User: The binder covers a surface made mostly of loops on a pentapeptide repeat protein from Actinomycetes.

The target is: MTARNRLIALRNHATVTAEDFSGQDLTSIRTHTRFDRCTFAGADLRQATLDRCSFKMCDLSGANLRGASLRGVSLAGCDLRGADLRDTDLTGAHLGRVNTGIPPHGLTDVTGAMFDEAVLRDVRAEDVVGWPF

The starting nanobody is: QVQLAETGGGLVQPGGARTLSCAASESDFSKYTMGWYRQAPGKPRELVAEIKAGGYKLYGDSLKGRFTISRDNAANTVNLQMNNLAPEDTALYYCNAWRYTEDGILHYWGQGTQVTVSS

The two are predicted to dock like this:
């Protein structure tokens, strides 16, 4: 079963832990899932609908999220370095840290991420490394 | 427990090139994020380059284009190719390795190798 098919088969509120989705084609995927310490490094998530998903301490470095819907998403403790977030809807997103006791682990890092035309209304971005706003 | 050994440091002329290598003693090497950091005297340690388990590469802001990170999972090594070196690149260069586990973070540092760019 492909990674795409496995994700779309999950029931709402499912938790996925320590799974590797790096480099996968997840374009236009629609899911309502809690991801914990998963990797999406370099994954293609263009036009995905990820509203109210939770990404806790996930690796999204270099992920292509252009045009994705991320309303109310939690990205706590995520590595977003170099991610493409252009044209996303991040209304109400929470990008706060996870307290691991081992800095910089648990800090959300958006260094080098692209935000052109992103909707950032009501985003909570306290202690986010590289936050450009 | 991972042991990391950096090699390839030394004295280099301005404009020169150098390759640093880091050998790891761990059979699960391919699961780790590997990185190179540097610390000049009196300055905080800073990221030079990082390569994820899946091969995605990240570079420090001012270093992109001159430095290239690569990994060889069969040899348990990560390399840093440094080109067009300048005196401001003089620093102690550290290899590191880290990964998440089910209940925590494994994180290891090498002893470092000195690169000195003469003026």
């Amino acid at each position: 079963m492909t990674a795409r098919n496995r994700l779309i088969a999950l029931r709402n509120h499912a938790t996925v832990t320590a799974e590797d989705f790096s480099g996968q084609d997840l374009t236009s995927i629609r899911t309502h899932t809690r991801f914990d310490r998963c990797t999406f490094a370099g994954a293609d998530l263009r036009q995905a609908t990820l509203d109210r998903c939770s990404f806790k301490m996930c690796d999204l470095s270099g992920a292509n999220l252009r045009g994705a819907s991320l309303r109310g998403v939690s990205l706590a403790g995520c590595d977003l370095r170099g991610a493409d977030l252009r044209d996303t809807d991040l209304t109400g997103a929470h990008l706060g840290r996870v307290n691991t006791g081992i800095p910089p682990h648990g800090l959300t890092d958006v260094t080098g991420a692209m935000f052109d035309e992103a909707v950032l209304r009501d985003v909570r971005a306290e202690d986010v490394v590289g936050w450009p706003f | 427990q991972v042991q990391l050994a950096e090699t390839g440091g030394g004295l280099v002329q301005p404009g020169g090139a150098r390759t640093l290598s880091c050998a790891a003693s761990e059979s699960d090497f391919s699961k780790y994020t590997m990185g190179w950091y540097r610390q000049a005297p009196g300055k905080p340690r800073e990221l030079v380059a990082e390569i994820k388990a899946g091969g995605y590469k990240l570079y420090g802001d001012s270093l992109k284009g001159r430095f290239t990170i690569s990994r060889d999972n069969a040899a348990n090594t990560v390399n840093l190719q440094m080109n067009n070196l300048a005196p401001e690149d003089t620093a102690l260069y550290y290899c590191n390795a880290w990964r998440y586990t089910e209940d925590g973070i494994l994180h290891y540092w090498g002893q470092g190798t000195q690169v000195t760019v003469s003026s």

What meets what?

Advisor: The binder's CDR2 faces a charged patch, the target's D59, D79 and R81, while CDR3 lies across its R37, M57 and H105. Numbering is sequential along each chain, not by an antibody scheme. All structures and binding outcomes here are computed, not measured.

User: The first trial makes the mutations W98L and H107D in CDR3. What happens?

Advisor: The design is predicted to bind more tightly and becomes the baseline. L98 rests against the target's H105 as tryptophan does, and D107 keeps the hydrogen bond to it, though not the packing. The binder's Y100 gains a hydrogen bond to H105, and its E102 reaches the target's T17. Neither mutation can be credited alone.

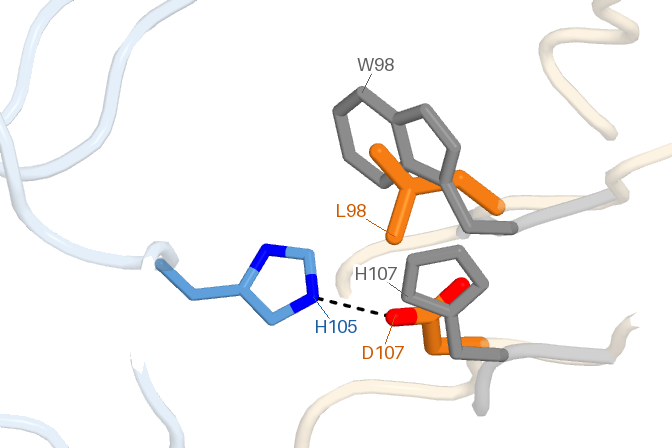
W98L and H107D beside the target's H105, with old side chains gray, new ones orange and target residues blue. Throughout, dashed lines are the polar contacts of just the one model drawn; the text counts only contacts that most of the models share.

User: What about L58G in CDR2?

Advisor: That is a large predicted loss, with no reliable placement of the binder. L58 lies against the target's R81. Glycine removes that side chain and loosens the backbone, and either could matter.

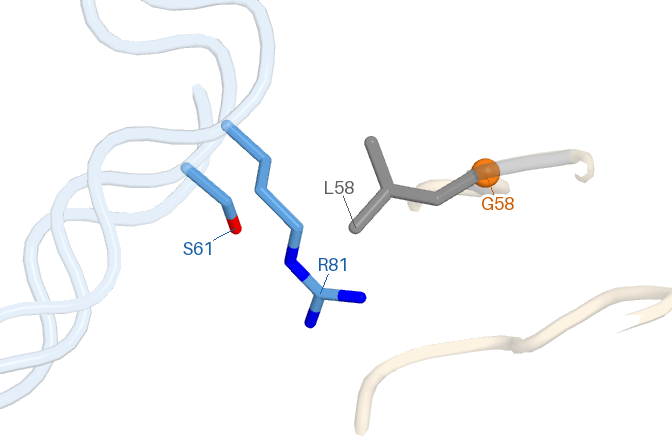
L58G laid onto the baseline's pose, near the target's S61 and R81.

User: And Y100E?

Advisor: It is expected to be a much weaker binder, and its position is uncertain. Y100 contacts the target's R37 and M57 and hydrogen-bonds to H105. Glutamate could in principle pair with the arginine, but probably cannot replace the ring's broad contact.

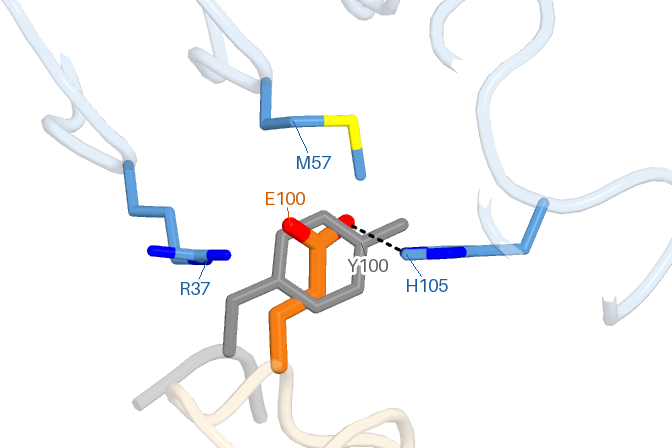
Y100E with the target's R37, M57 and H105.

User: How does D107L fare?

Advisor: Predicted binding is far weaker, with no dependable pose. Leucine's side chain cannot make aspartate's hydrogen bond to the target's H105, a likely part of the cost.

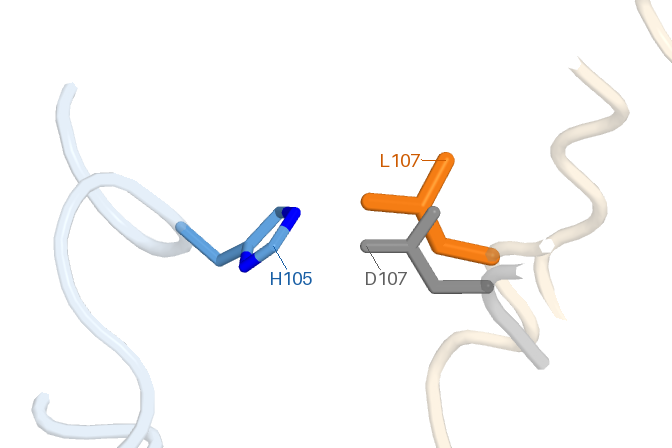
D107L beside the target's H105.

User: What do E50Q and G54S do together?

Advisor: They bring a large predicted loss and leave the complex unresolved. E50 forms a salt bridge with the target's R81, despite sitting near the like-charged D79, whereas G54 only grazes the target's S22. Neutralizing the bridge is a plausible cause, but the trial does not isolate it.

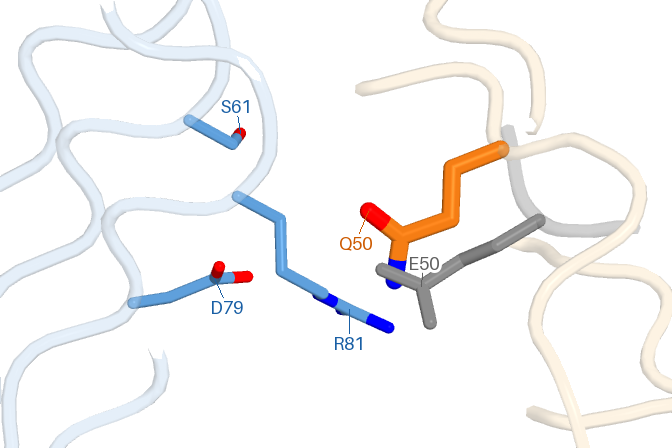
E50Q among the target's S61, D79 and R81.

User: What of L98D with Y100K?

Advisor: The pair is predicted to bind more weakly. D98 scarcely reaches the target's H105. K100 still lies against R37 and M57, probably through its long carbon chain, but lacks the hydrogen bond to H105. The binder's I105 also loses the target's I102.

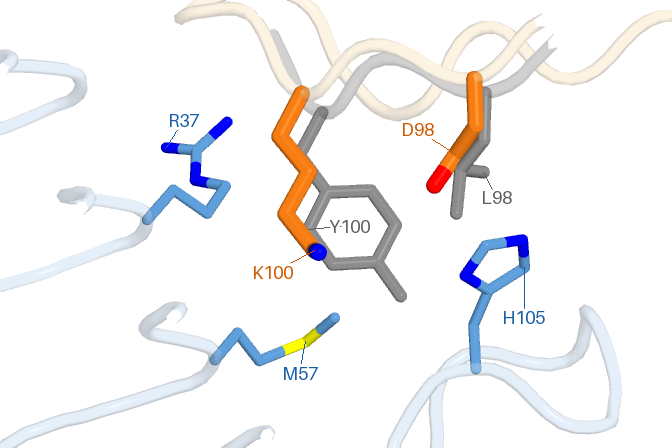
L98D and Y100K with the target's R37, M57 and H105.

User: And Y56L with T101Y?

Advisor: Expect a much weaker binder, which the prediction cannot place with confidence. Y56 covers the target's S61 and G62, small residues that may suit a flat ring better than branched leucine. T101 hydrogen-bonds to the target's R37 through the backbone, which a bulky tyrosine might shift. Either mutation could be responsible.

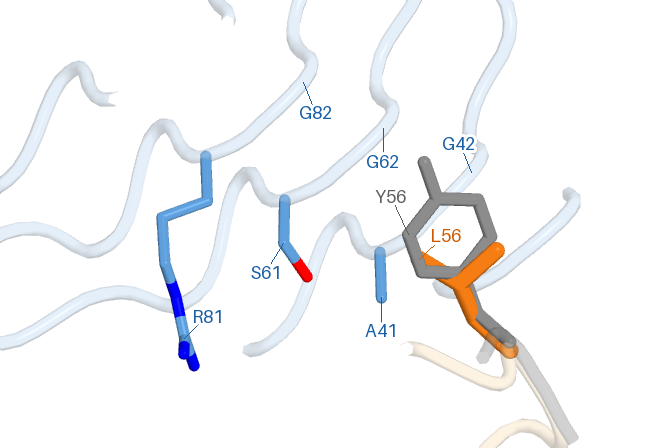
Y56L near the target's A41, G42, S61 and G62.

User: How about E50S with G104K?

Advisor: The predicted loss is large, and no clear pose emerges. Serine cannot keep E50's salt bridge to the target's R81. G104 brushes the target's R37, so lysine might also add repulsion there.

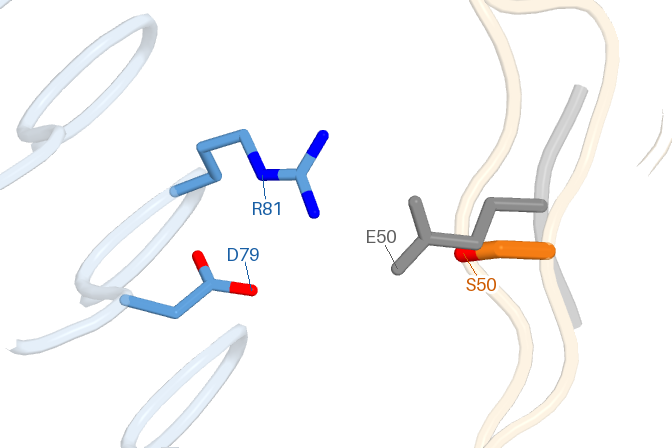
E50S beside the target's D79 and R81.

User: What comes of Y56F with L98A?

Advisor: Predicted binding is about unchanged, so the baseline stays. F56 keeps the target's S61 and G62 and adds A41 and G42, suggesting that the hydroxyl is dispensable. Meanwhile, A98 hardly meets the target's H105, and the binder's E102 loses T17. Gains and losses may cancel.

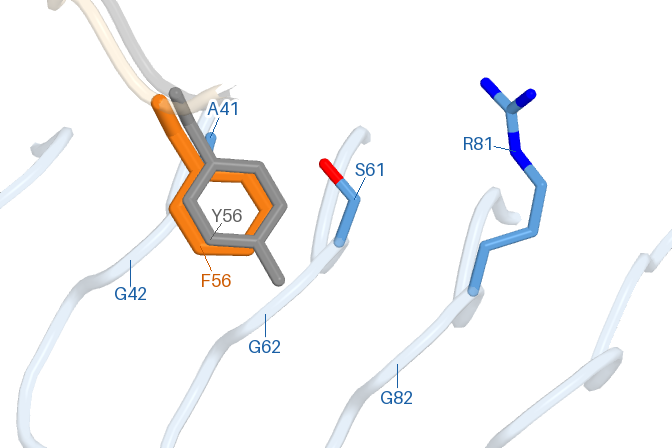
Y56F near the target's A41, G42, S61 and G62.

User: And E102A with G104S, in CDR3?

Advisor: This is a predicted gain, and both mutations join the baseline. A102 keeps the backbone hydrogen bond to the target's R37 but gives up T17, while S104, like glycine, only skims R37. The binder's I105 loses the target's I102. These contacts do not explain the improvement.

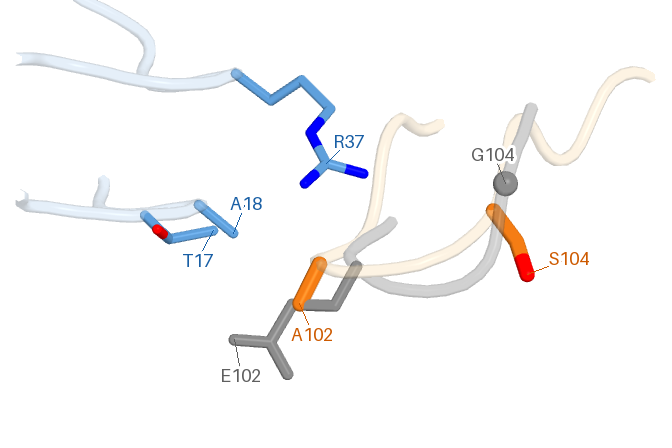
E102A and G104S with the target's T17, A18 and R37.

User: What does L98I with Y100F do?

Advisor: It is predicted to bind far more weakly. I98 has little contact with the target's H105. F100 keeps M57 but loses R37 and, lacking a hydroxyl, the hydrogen bond to H105. The binder's I105 regains the target's I102, yet two conservative mutations together appear to loosen the hold on H105.

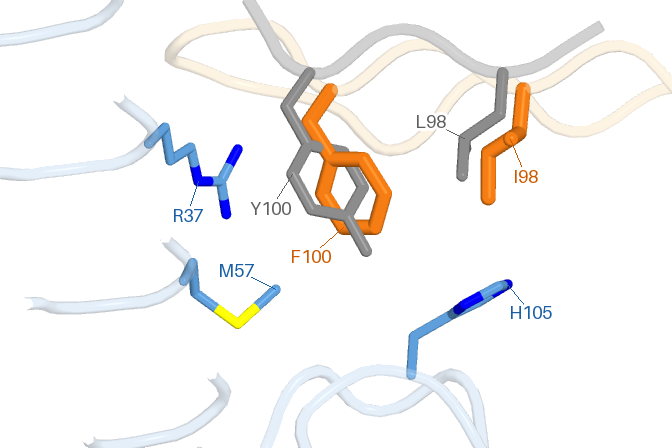
L98I and Y100F with the target's R37, M57 and H105.

User: And D103H?

Advisor: Predicted binding holds about level, and the baseline is kept. Both side chains only graze the target's R37, so the negative charge here seems to contribute little.

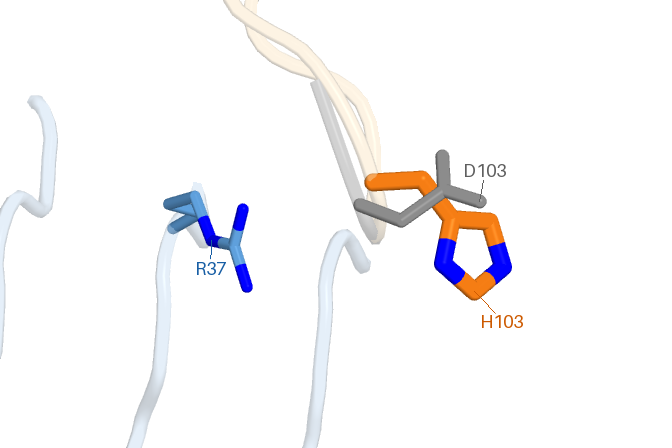
D103H near the target's R37.

User: How does D107S turn out?

Advisor: It gives a large predicted loss, without a trustworthy pose. In this baseline, D107 both hydrogen-bonds to the target's H105 and presses against it. Serine is polar but may be too short, so polarity alone seems insufficient.

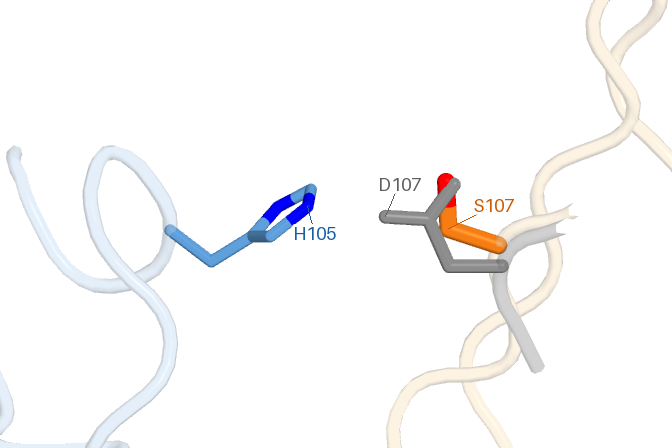
D107S beside the target's H105.

User: What if L98R accompanies D107S?

Advisor: That too is expected to be a far weaker binder, with no settled placement. Both mutations replace side chains touching the target's H105. Since D107S alone does similar damage, the trial shows only that arginine does not rescue it.

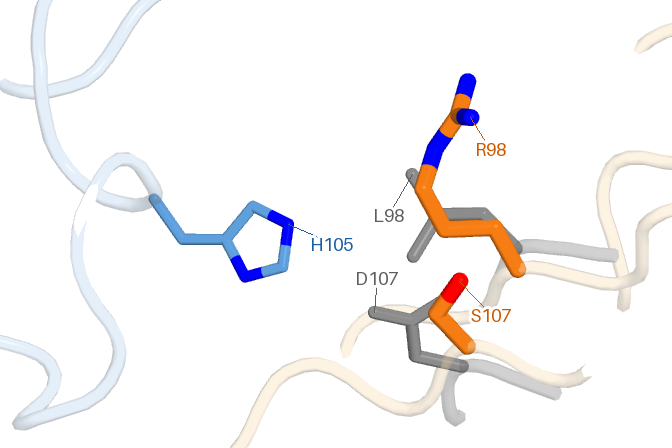
L98R and D107S around the target's H105.

User: What about K52Y with T101N?

Advisor: Binding is predicted to weaken sharply, and the arrangement is uncertain. K52 touches the target's A41 and forms salt bridges with D59 and D79, despite the nearby positive R81. Tyrosine cannot make those bridges, though T101N might also disturb the backbone bond to the target's R37.

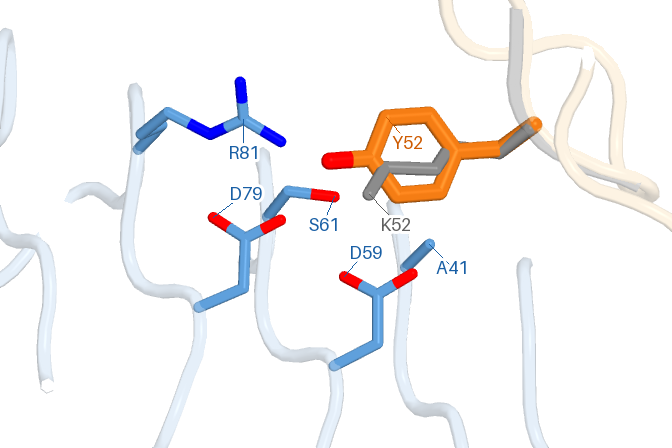
K52Y laid onto the baseline's pose, near the target's A41, D59, D79 and R81.

User: And L98Q?

Advisor: It is expected to be a stronger binder and becomes the baseline. Q98 stays against the target's H105, the binder's Y100 now packs there too, and the binder's I105 recovers the target's I102. Glutamine may help by letting its neighbors settle closer.

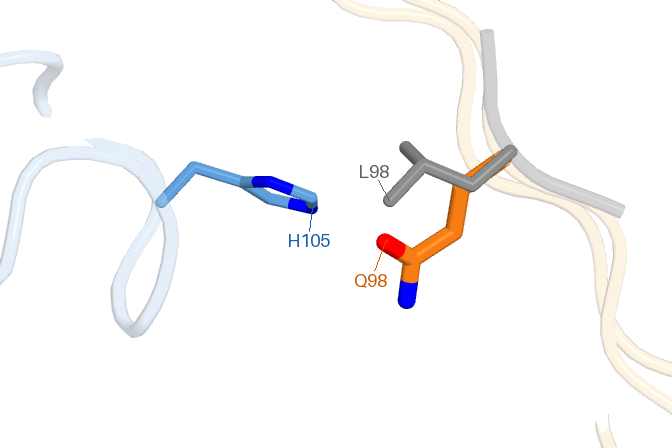
L98Q beside the target's H105.

User: Which design is best overall?

Advisor: That one, carrying W98Q, E102A, G104S and H107D. It is predicted to bind far more tightly than the start, with a confidently modelled interface.

Its sequence is: QVQLAETGGGLVQPGGARTLSCAASESDFSKYTMGWYRQAPGKPRELVAEIKAGGYKLYGDSLKGRFTISRDNAANTVNLQMNNLAPEDTALYYCNAQRYTADSILDYWGQGTQVTVSS

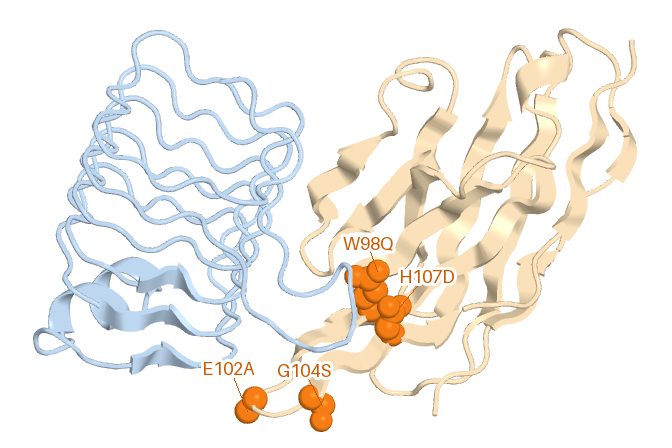
The final complex, with the target pale blue, the binder pale orange and side chains that differ from the start as orange spheres.

User: So what does this target want from a binder?

Advisor: In CDR2, the predictions favor complementary charges: E50 for the target's R81, and K52 for its D59 and D79. They also favor L58 against R81 and an aromatic ring at 56 over S61 and G62. The evidence for 50, 52 and 56 comes only from paired mutations.

In CDR3, they favor surrounding the target's H105 with glutamine at 98, aspartate at 107 and tyrosine at 100, whose ring also covers R37 and M57. The binder's I105 adds nonpolar contact, and positions 101 and 102 hold R37 through the backbone. Alanine at 102 with serine at 104 suits the loop, and 103 tolerates histidine.

They argue against glycine at 58, glutamate at 100, and leucine or serine at 107, and more tentatively against removing the charges at 50 and 52 or replacing T101.